# Substitutions in an antibody Fv modelled against an Arcobacter acyltransferase

The target was acyl-[acyl-carrier-protein]--UDP-N-acetylglucosamine O-acyltransferase from Arcobacter sp.

Target sequence: MGYVHLGHDVIIGNHCILANAATLAGHVELGDYVVVGGMTPIHQFIHIGDYAMIGGASALAQDVPPFCMAEGNRANLRGLNLTGLRRHLEREDINALKSAYRDLFESGQPLKETASRLLEETKNHYVNDLCDFVLKTKRGIPFERKNNDK

Starting Fv, numbered sequentially along each chain: VH: QVQLVQSGAEVKKPGASVKVSCRASGYTVRNYVMSWVRQAPGQGLEWMGWIAAFVILTDYSQKLQGRVTMTTDTSTNTVYMELRTLQSDDTAVYYCARLELWFVASNDDDDRDVWGQGTTVTVSS VL: DVVMTQSPLSLPVTLGQPASISCRSSQSLLSEYGINFLNWFQQGPGQSPRRLIYKASKRDSGVPDRFSGSGSGTDFTLKISRVEAEDVGVYYCMQDLETRLTFGGGTKVEIK

Backbone model:
């Protein structure tokens, strides 16, 4: 890709795409199959999980869970990276992730309590990966909490 | 319904440029990868490139690199392909297409390919 | 870039009989997750292309079950179990493992 800057101690998984002017500060960690959109700075110590996709012209200050997409300055979750998932996962796994995403980020329920509950309730490995990431986050996860319309 | 409608046929002289438009309805082009594929008379399909506006990324075929530019206009939900320095072997039908690739930022389950009707570009002296 | 080679280039077939089209890639299309990134497209006379098969063997919605795809790695096959008049056209394989997409040269299916 074009001009890309990597800070010190960056870890990048396999098959990642870093578009023009993506900038990773120190200690950033990317999983496998991560896409970082162009002109997107990523704050130090951010972890981005497998199959995450970050929109162009974003600014990322918090962790992005696996299988999710995020965009904006400051970036927030926008949903699952469905096309990335459809390339590699079966429909039943994708449906399980859709349900977990809704429970975690769209239900208004406390995030870490919901992640713990799902780990006890599900045997799906991908949902477990998502929930485990949520429980281990140090920088938090940027999602809009559901509120009543104002 | 989901539809791609392209601009009309063009006749050009060698050395000129052509810019073909592709307007989408039924979905937002910014959230999908939009590809251009051409087909010379009696020949097969040749991929030209794609644009993924969500991640601000393009990729072009090696053969056309340097002569082709793909852009989007989100206000009109339109993708453009411009091919410069035209020669007679650029005579072809030019298709825009929504092909499912790994940069899609949509939450719906619609993974079908969608093709425009094609635009005939004729390059002759 | 990945080179896609199809055979035969022309395939005259009797109505109701099977047809088989081969596609070979210059490098493996099998991902580390066991997915083959090979697609089959159909283009009827005077029409835009449409996808029939993705991931080497999965039919798109609305595609008749007489179409089937098989193969892995570098060798792939599209089969039509009983050719119908509407199946006339040119068939293309296409790889989407790499970001630079490539099509095969096409196989023209026609009724003899």
């Amino acid at each position: 890709m074009g001009y890309v800057h990597l800070g010190h101690d960056v870890i990048i998984g396999n098959h990642c795409i870093l578009a023009n002017a993506a900038t990773l500060a120190g200690h950033v960690e990317l999983g496998d199959y991560v896409v970082v959109g162009g002109m997107t700075p990523i704050h130090q110590f951010i972890h981005i999980g497998d199959y995450a996709m970050i929109g162009g012209a974003s600014a990322l200050a918090q962790d992005v869970p696996p299988f999710c997409m995020a965009e904006g300055n400051r970036a927030n979750l926008r949903g699952l990276n469905l096309t990335g998932l459809r390339r590699h996962l079966e429909r039943e796994d994708i449906n399980a992730l859709k349900s977990a995403y809704r429970d975690l980020f769209e239900s208004g329920q406390p995030l870490k309590e919901t992640a713990s509950r799902l780990l006890e309730e599900t045997k799906n490995h991908y949902v477990n990966d998502l929930c485990d990431f949520v429980l281990k986050t140090k920088r938090g996860i940027p999602f809009e909490r559901k509120n009543n319309d104002k | 319904q989901v539809q791609l409608v392209q601009s009309g046929a063009e006749v050009k002289k060698p050395g000129a440029s052509v810019k073909v438009s592709c307007r989408a309805s039924g979905y937002t082009v910014r959230n999908y990868v939009m590809s251009w594929v051409r087909q010379a008379p009696g020949q097969g399909l040749e991929w030209m490139g794609w644009i993924a506006a969500f991640v601000i990324l393009t990729d072009y075929s090696q053969k056309l690199q340097g002569r082709v530019t793909m852009t989007t206009d989100t206000s009109t939900n339109t993708v453009y392909m411009e091919l410069r320095t035209l020669q007679s072997d650029d005579t072809a039908v030019y298709y825009c297409a929504r092909l499912e690739l790994w940069f899609v930022a949509s939450n719906d389950d619609d993974d079908r390919d969608v093709w425009g009707q094609g635009t005939t570009v004729t390059v002759s002296s | 870039d990945v080179v896609m080679t199809q055979s035969p280039l022309s395939l005259p077939v009797t109505l109701g009989q099977p047809a088989s089209i081969s596609c070979r890639s210059s490098q493996s299309l099998l991902s580390e997750y066991g997915i083959n990134f090979l697609n089959w497209f159909q283009q009827g006379p005077g029409q835009s292309p449409r996808r029939l098969i993705y991931k080497a063997s999965k039919r798109d919605s609305g595609v008749p079950d007489r179409f089937s795809g098989s193969g892995s790695g570098t060798d792939f096959t599209l089969k039509i179990s009983r050719v119908e008049a509407e199946d006339v056209g040119v068939y293309y394989c296409m790889q989407d493992l790499e970001t630079r997409l490539t099509f095969g040269g096409g196989t023209k299916v026609e009724i003899k």

All structures and binding outcomes described here were computed predictions, not laboratory measurements.

## 1. VH Ala105→Tyr

VH Ala105, in CDR-H3, rested against Met69 on a target strand. Replacing it with tyrosine reduced predicted binding. The ring found no partner beyond Met69, although VH Glu100 gained a backbone hydrogen bond to target Arg87. The extra bulk probably brought little useful packing.

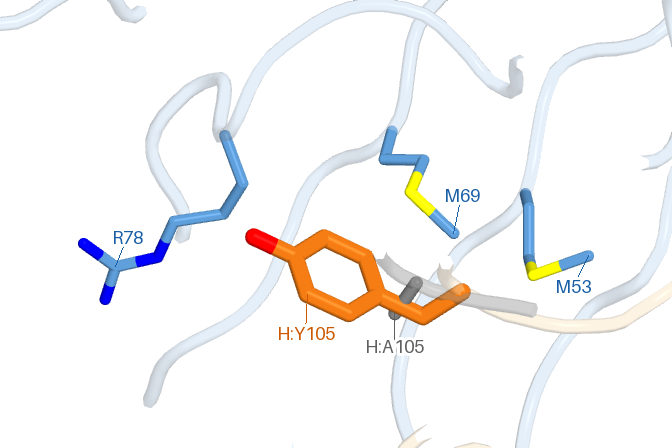
VH Ala105→Tyr near target Met53, Met69 and Arg78, with the old side chain gray, the new one orange and target residues blue. Each close-up shows one of several predicted models, with close polar atoms joined by dashes; a bond that most other predictions lack is treated as absent in the text.

## 2. VH Ala105→Trp

The same alanine, beside target Met69, became tryptophan. The calculation disfavored this variant. The indole reached target Met53 and Arg78 as well as Met69, and the VH Glu100 bond to target Arg87 appeared again. Wider contact did not help, suggesting that the loop accommodated a large ring poorly here.

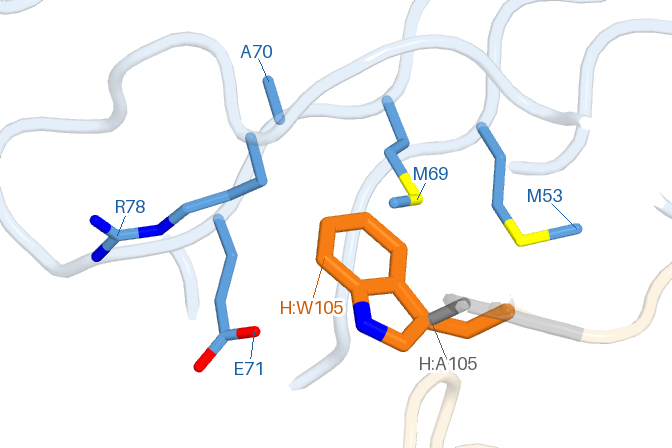
VH Ala105→Trp with target Met53, Met69, Glu71 and Arg78.

## 3. VH Phe54→Ser

VH Phe54, in CDR-H2, lay against target Met53, Gly55 and Glu71 and made a backbone hydrogen bond with target Gly56. With serine there, the modelled interface deteriorated. The hydrogen bond survived, but the ring's packing vanished and VH Ile56 lost target Met39. Glycine leaves a surface open to close approach, and serine was probably too small and polar to cover it.

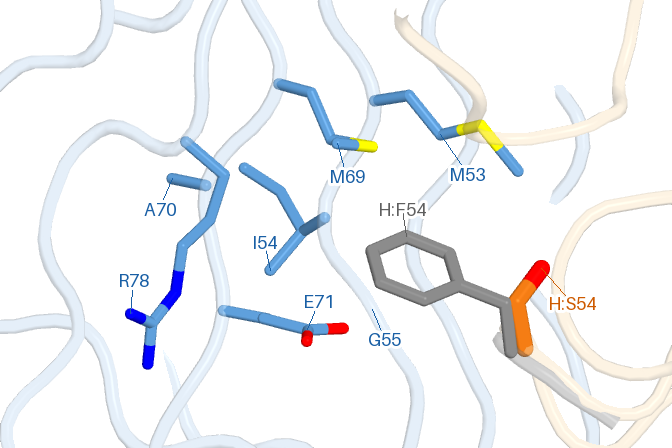
VH Phe54→Ser with target Met53, Gly55, Met69 and Glu71.

## 4. VL Ile35→Tyr, Lys55→Arg and Leu97→Phe

VL Ile35 (CDR-L1) grazed target Arg87 and His88, and VL Leu97 (CDR-L3) grazed Arg87. VL Lys55 (CDR-L2) leaned on Arg87 and hydrogen-bonded to the target Arg86 backbone. Together the substitutions gave a predicted loss.

VL Tyr35 met target His88 and hydrogen-bonded to target Glu90. VL Arg55 formed a salt bridge with Glu90 but gave up the backbone bond, while VL Phe97 had no lasting contact. The surrendered bond may have mattered, but no single substitution could be blamed.

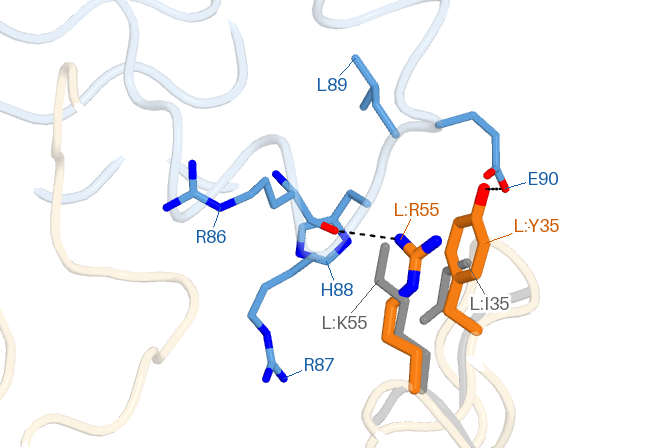
VL Lys55→Arg and Ile35→Tyr with target Arg86, Arg87, His88 and Glu90.

## 5. VH Ala105→Val

Valine offered a smaller enlargement of the alanine touching target Met69. This variant was a poorer predicted binder. Valine contacted target Met53 as well as Met69, but VH Asn107 lost its hydrogen bond to the target Arg78 backbone. Even modest added bulk appeared to disturb the loop.

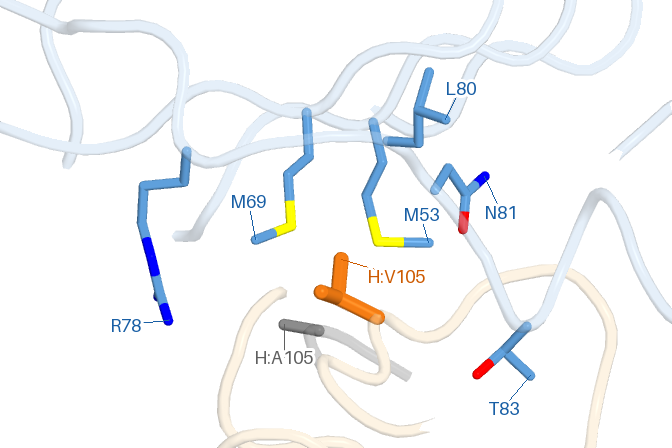
VH Ala105→Val with target Met53, Met69 and Arg78.

## 6. VL Glu32→His

VL Glu32, in CDR-L1, lay against His15 in a target loop. Substituting histidine produced a predicted loss. The new ring only brushed His15. A carboxylate, which can accept a hydrogen bond from an imidazole, may have suited this neighbor better.

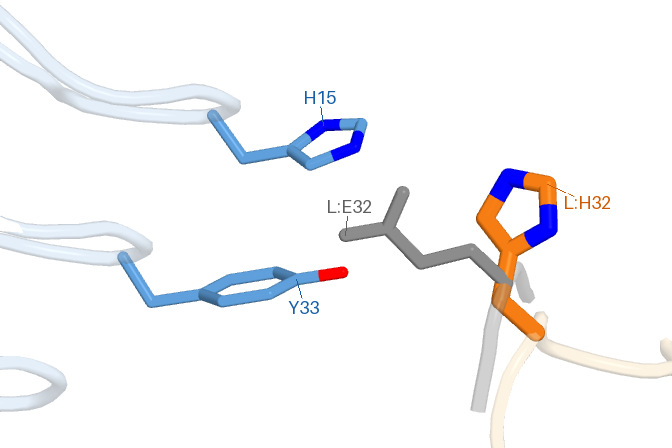
VL Glu32→His with target His15 and Tyr33.

## 7. VH Leu101→Gln

VH Leu101, in CDR-H3, made only glancing contact with Thr83 and Arg87 on a target helix. Glutamine improved predicted binding, and this variant became the current lead.

The glutamine itself merely skimmed Thr83. Elsewhere, VH Trp102 gained target Val35 and VL Leu97 gained a backbone hydrogen bond to target Arg87, while VL Asp96 lost its salt bridge to that arginine. The benefit seemed indirect, perhaps because a polar residue at a loosely buried position let neighboring loops settle differently.

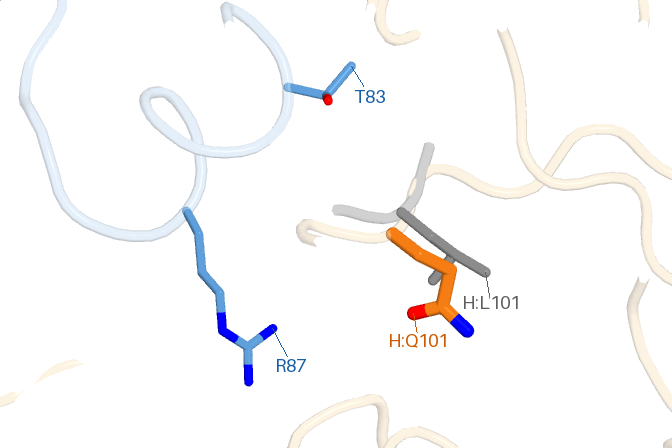
VH Leu101→Gln with target Thr83 and Arg87.

## 8. VH Asp110→Met

VH Asp110, within an acidic stretch of CDR-H3, sat at the fringe of target Arg86. Methionine caused a large predicted loss. It made no persistent target contact, and VH Glu100, Trp102 and Ala105 lost their packing with target Thr83, Tyr33 and Met53, respectively, though other contacts formed. The aspartate may have supported the loop's shape or complemented the nearby positive charge.

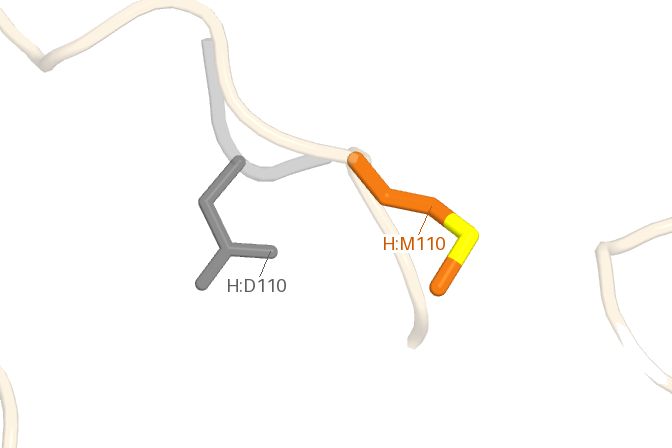
VH Asp110→Met, with no target residue close enough to be drawn.

## 9. VH Ala105→Lys

In the current lead, VH Ala105 touched both target Met53 and Met69. The calculation disfavored lysine in its place. Only the Met69 contact remained, while VH Ser106 and Asn107 lost their hydrogen bonds to the backbone of target Leu82 and Arg78. Aromatic, branched and charged replacements had all fared worse than alanine, pointing to size as the shared difficulty.

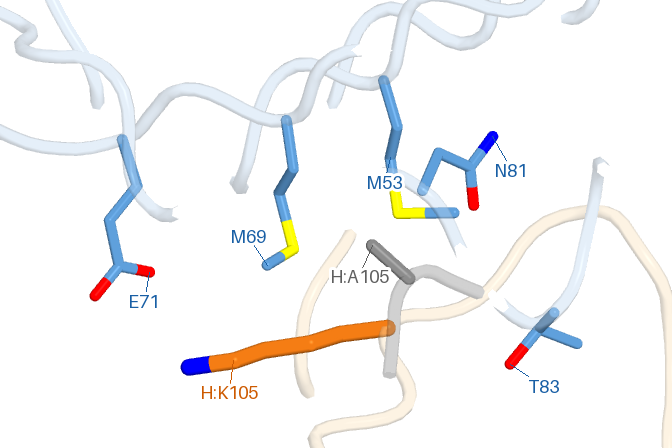
VH Ala105→Lys with target Met53, Met69 and Glu71.

## 10. VH Ser106→Val, VH Asn107→Asp and VL Leu97→Gln

VH Ser106 shared a backbone hydrogen bond with target Leu82. VH Asn107 touched target Met69 and bonded to the Arg78 backbone, and VL Leu97 made its backbone bond to target Arg87. The modelled interface deteriorated when all were replaced.

Those bonds gave way to faint contacts, although the salt bridge from VL Asp96 to target Arg87 returned. Aspartate lacks asparagine's amide donor, which could explain that lost bond, but the individual effects were not separated.

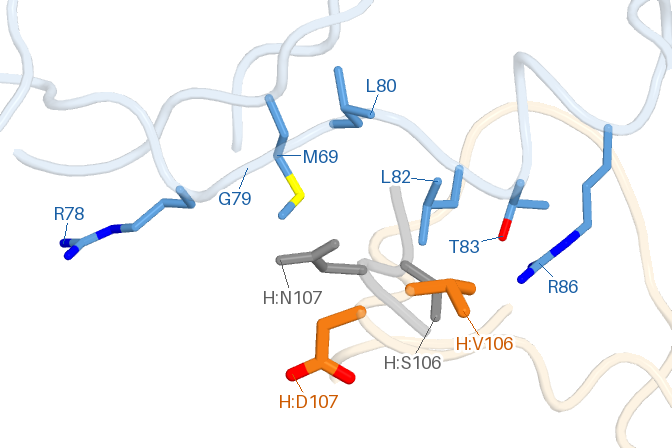
VH Ser106→Val and Asn107→Asp with target Met69, Arg78 and Leu82.

## 11. VH Leu57→Phe, VH Asp108→Met and VL Thr99→Ser

VH Leu57 (CDR-H2) rested on target Ala19, VH Asp108 (CDR-H3) made a backbone hydrogen bond to target Arg86, and VL Thr99 (CDR-L3) grazed target Ile17. Predicted binding fell sharply. The Fv could not be placed reliably, so no new contacts could be interpreted. Another acid-to-methionine exchange in CDR-H3 was a possible cause, as was the larger ring at VH position 57.

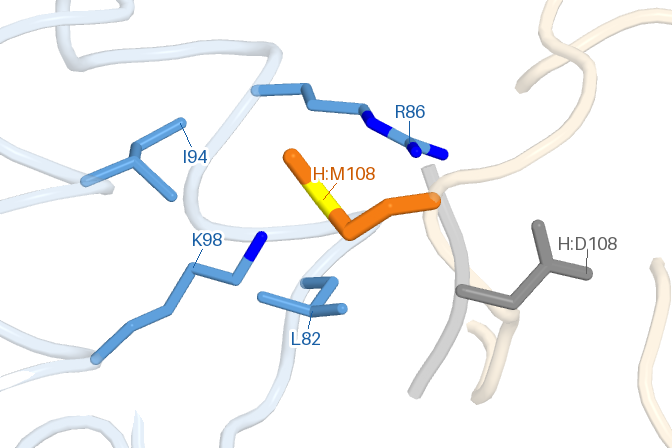
VH Asp108→Met with target Leu82, Arg86, Ile94 and Lys98.

## 12. VH Leu57→Ser, VH Asp109→Ser and VL Tyr33→His

VH Leu57 touched target Ala19, VH Asp109 formed a salt bridge with target Lys98, and VL Tyr33 (CDR-L1) lay against target Tyr33 and His88. This variant was a much poorer predicted binder.

Both serines made only marginal contact. The Lys98 bridge disappeared, as did the one between VH Glu100 and target Arg86. VL His33 hydrogen-bonded to target Tyr51 and Tyr126, but these bonds apparently could not offset the lost charge pairing and nonpolar packing.

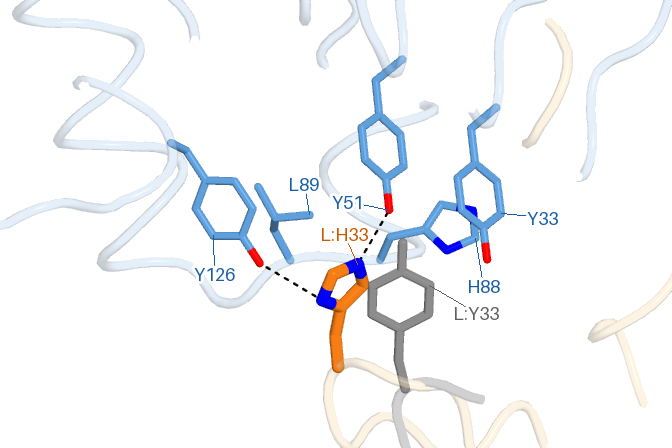
VL Tyr33→His with target Tyr33, Tyr51, His88 and Tyr126.

## 13. VH Val104→Ser

VH Val104, in CDR-H3, made a backbone hydrogen bond to target Thr83. Serine brought a predicted gain and was carried into the current lead alongside VH Gln101.

It nestled against Thr83, and VH Trp102 gained a backbone hydrogen bond with target Gly84. Meanwhile, VH Ala105 left both target methionines and VH Ser106 lost its bond to target Leu82. The smaller side chain may have let the loop fit the helix more closely, outweighing those losses.

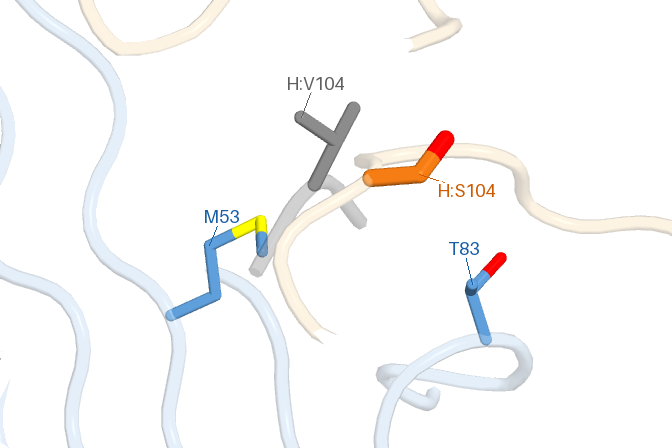
VH Val104→Ser with target Met53 and Thr83.

## 14. VH Asn107→Glu, VL Glu32→Asp and VL Lys58→Tyr

VH Asn107 contacted target Met69 and the Arg78 backbone, VL Glu32 lightly touched target His15 and Tyr33, and VL Lys58 (CDR-L2) paired with target Glu90. The combination reduced predicted binding.

VH Glu107 made no stable contact, VL Asp32 stayed marginal, and VL Tyr58 could not reproduce the salt bridge. VH Trp102 also lost target Tyr33, Val35 and Gly84. The missing polar links were plausible causes, though their shares remained unknown.

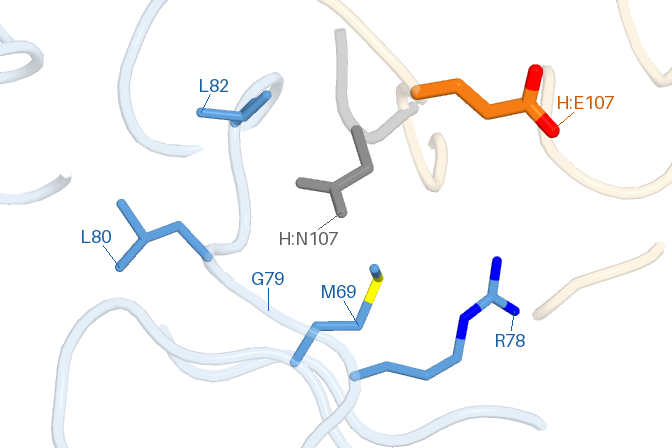
VH Asn107→Glu with target Met69, Arg78 and Leu82.

## 15. VH Ala53→Pro, VL Glu32→Asp and VL Tyr33→Lys

VH Ala53, in CDR-H2, had no regular target partner. VL Glu32 skimmed target His15 and Tyr33, and VL Tyr33 leaned on target His88. The modelled interface improved, and all these substitutions entered the current lead.

VL Asp32 now hydrogen-bonded to target His15 and Tyr33, while VL Lys33 lay along target Tyr33 and His88, as its long aliphatic stem allows. VH Phe103 took over target Val35 from VH Trp102. VH Pro53 stayed clear of the target but may have stiffened its loop. The gain could not be assigned to any one change.

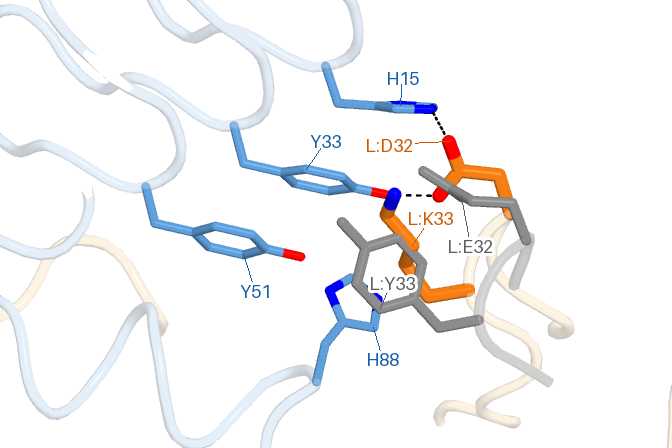
VL Tyr33→Lys and Glu32→Asp with target His15, Tyr33, Tyr51 and His88.

## 16. VH Val55→Phe, VH Asn107→Asp and VL Lys33→Phe

VH Val55, in CDR-H2, fitted against target Val35, Gly37 and Met53, with a backbone hydrogen bond to Gly38. VH Asn107 only brushed target Met69 and Leu82, and VL Lys33 touched target Tyr33 and His88. The calculation strongly disfavored this variant.

VH Phe55 kept valine's contacts and added target Ile54, but VH Phe54 lost target Met53 and VH Phe103 lost target Val35. VL Phe33 exchanged target Tyr33 for Tyr51, and VH Asp107 remained peripheral. Crowding at VH position 55 was a plausible contributor, although it was not tested alone.

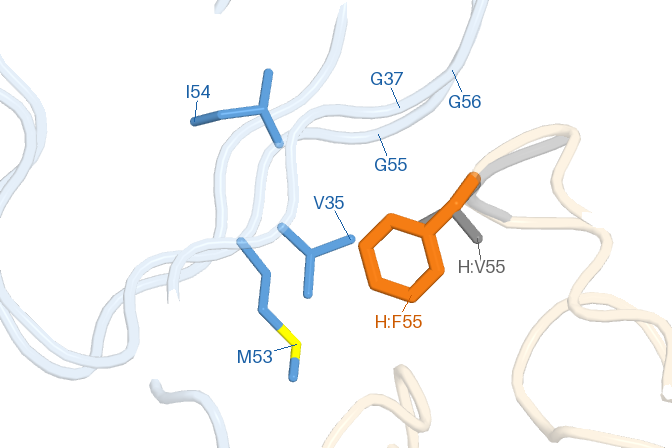
VH Val55→Phe with target Val35, Gly37, Met53 and Ile54.

## 17. VL Asp32→Glu

VL Asp32, hydrogen-bonded to target His15 and Tyr33, was returned to glutamate. Predicted binding was essentially unchanged, and the current lead kept aspartate. Glutamate made the same hydrogen bonds, although VL Ser31 lost contact with target His88. Either acid seemed to serve, suggesting that the gain in variant 15 came from VH Pro53, VL Lys33 or both.

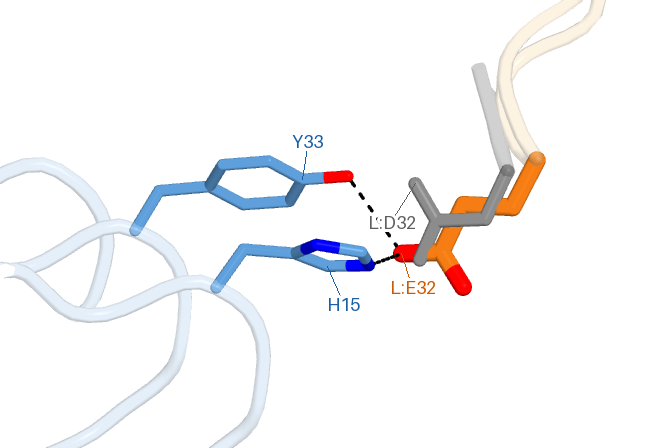
VL Asp32→Glu with target His15 and Tyr33.

## The resulting design and the target's preferences

Variant 15 was the best overall, a far better predicted binder than the starting Fv, with a confidently modelled interface. It carried VH Ala53→Pro, Leu101→Gln and Val104→Ser, together with VL Glu32→Asp and Tyr33→Lys.

Final sequence: VH: QVQLVQSGAEVKKPGASVKVSCRASGYTVRNYVMSWVRQAPGQGLEWMGWIAPFVILTDYSQKLQGRVTMTTDTSTNTVYMELRTLQSDDTAVYYCARLEQWFSASNDDDDRDVWGQGTTVTVSS VL: DVVMTQSPLSLPVTLGQPASISCRSSQSLLSDKGINFLNWFQQGPGQSPRRLIYKASKRDSGVPDRFSGSGSGTDFTLKISRVEAEDVGVYYCMQDLETRLTFGGGTKVEIK

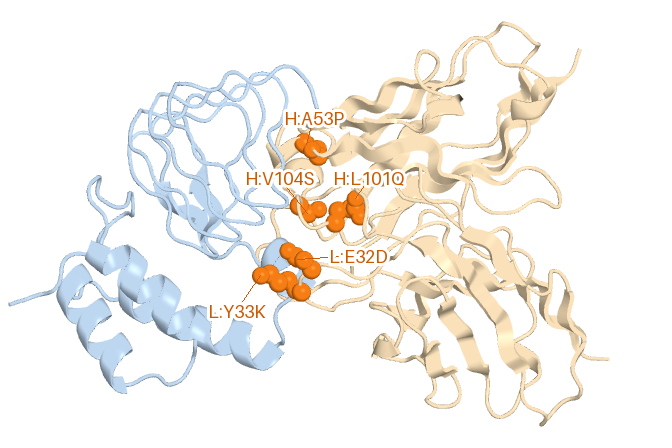
The final complex, with the target pale blue, the Fv pale orange and side chains that differ from the start shown as orange spheres.

The predictions favored nonpolar cover for the target's glycine- and methionine-rich surface. This came from an aromatic ring at VH 54 and aliphatic residues at VH 55 to 57, reinforced by backbone bonds to target Gly38 and Gly56. VH Trp102 and Phe103 covered target Ile17. Nearby, the calculation preferred polar glutamine at VH 101, small serine at VH 104 and alanine at VH 105.

Complementary charges surrounded this packing. VH Glu100 and Asp109 paired with target Arg86 and Lys98, while VH Arg30 and VL Lys58 paired with target Glu71 and Glu90. VL Lys55, Asp96 and Leu97 hydrogen-bonded to the target helix at Arg86 and Arg87. Either acid at VL 32 suited target His15 and Tyr33, with lysine beside it in the best design.

The predictions argued against enlarging VH 105, shrinking VH Phe54 to serine, placing histidine at VL 32 and, most strongly, exchanging VH Asp110 for methionine. Removing neighboring acids, resizing VH 55 or 57, and acidifying VH 107 were disfavored only in combinations, so those cautions were less certain.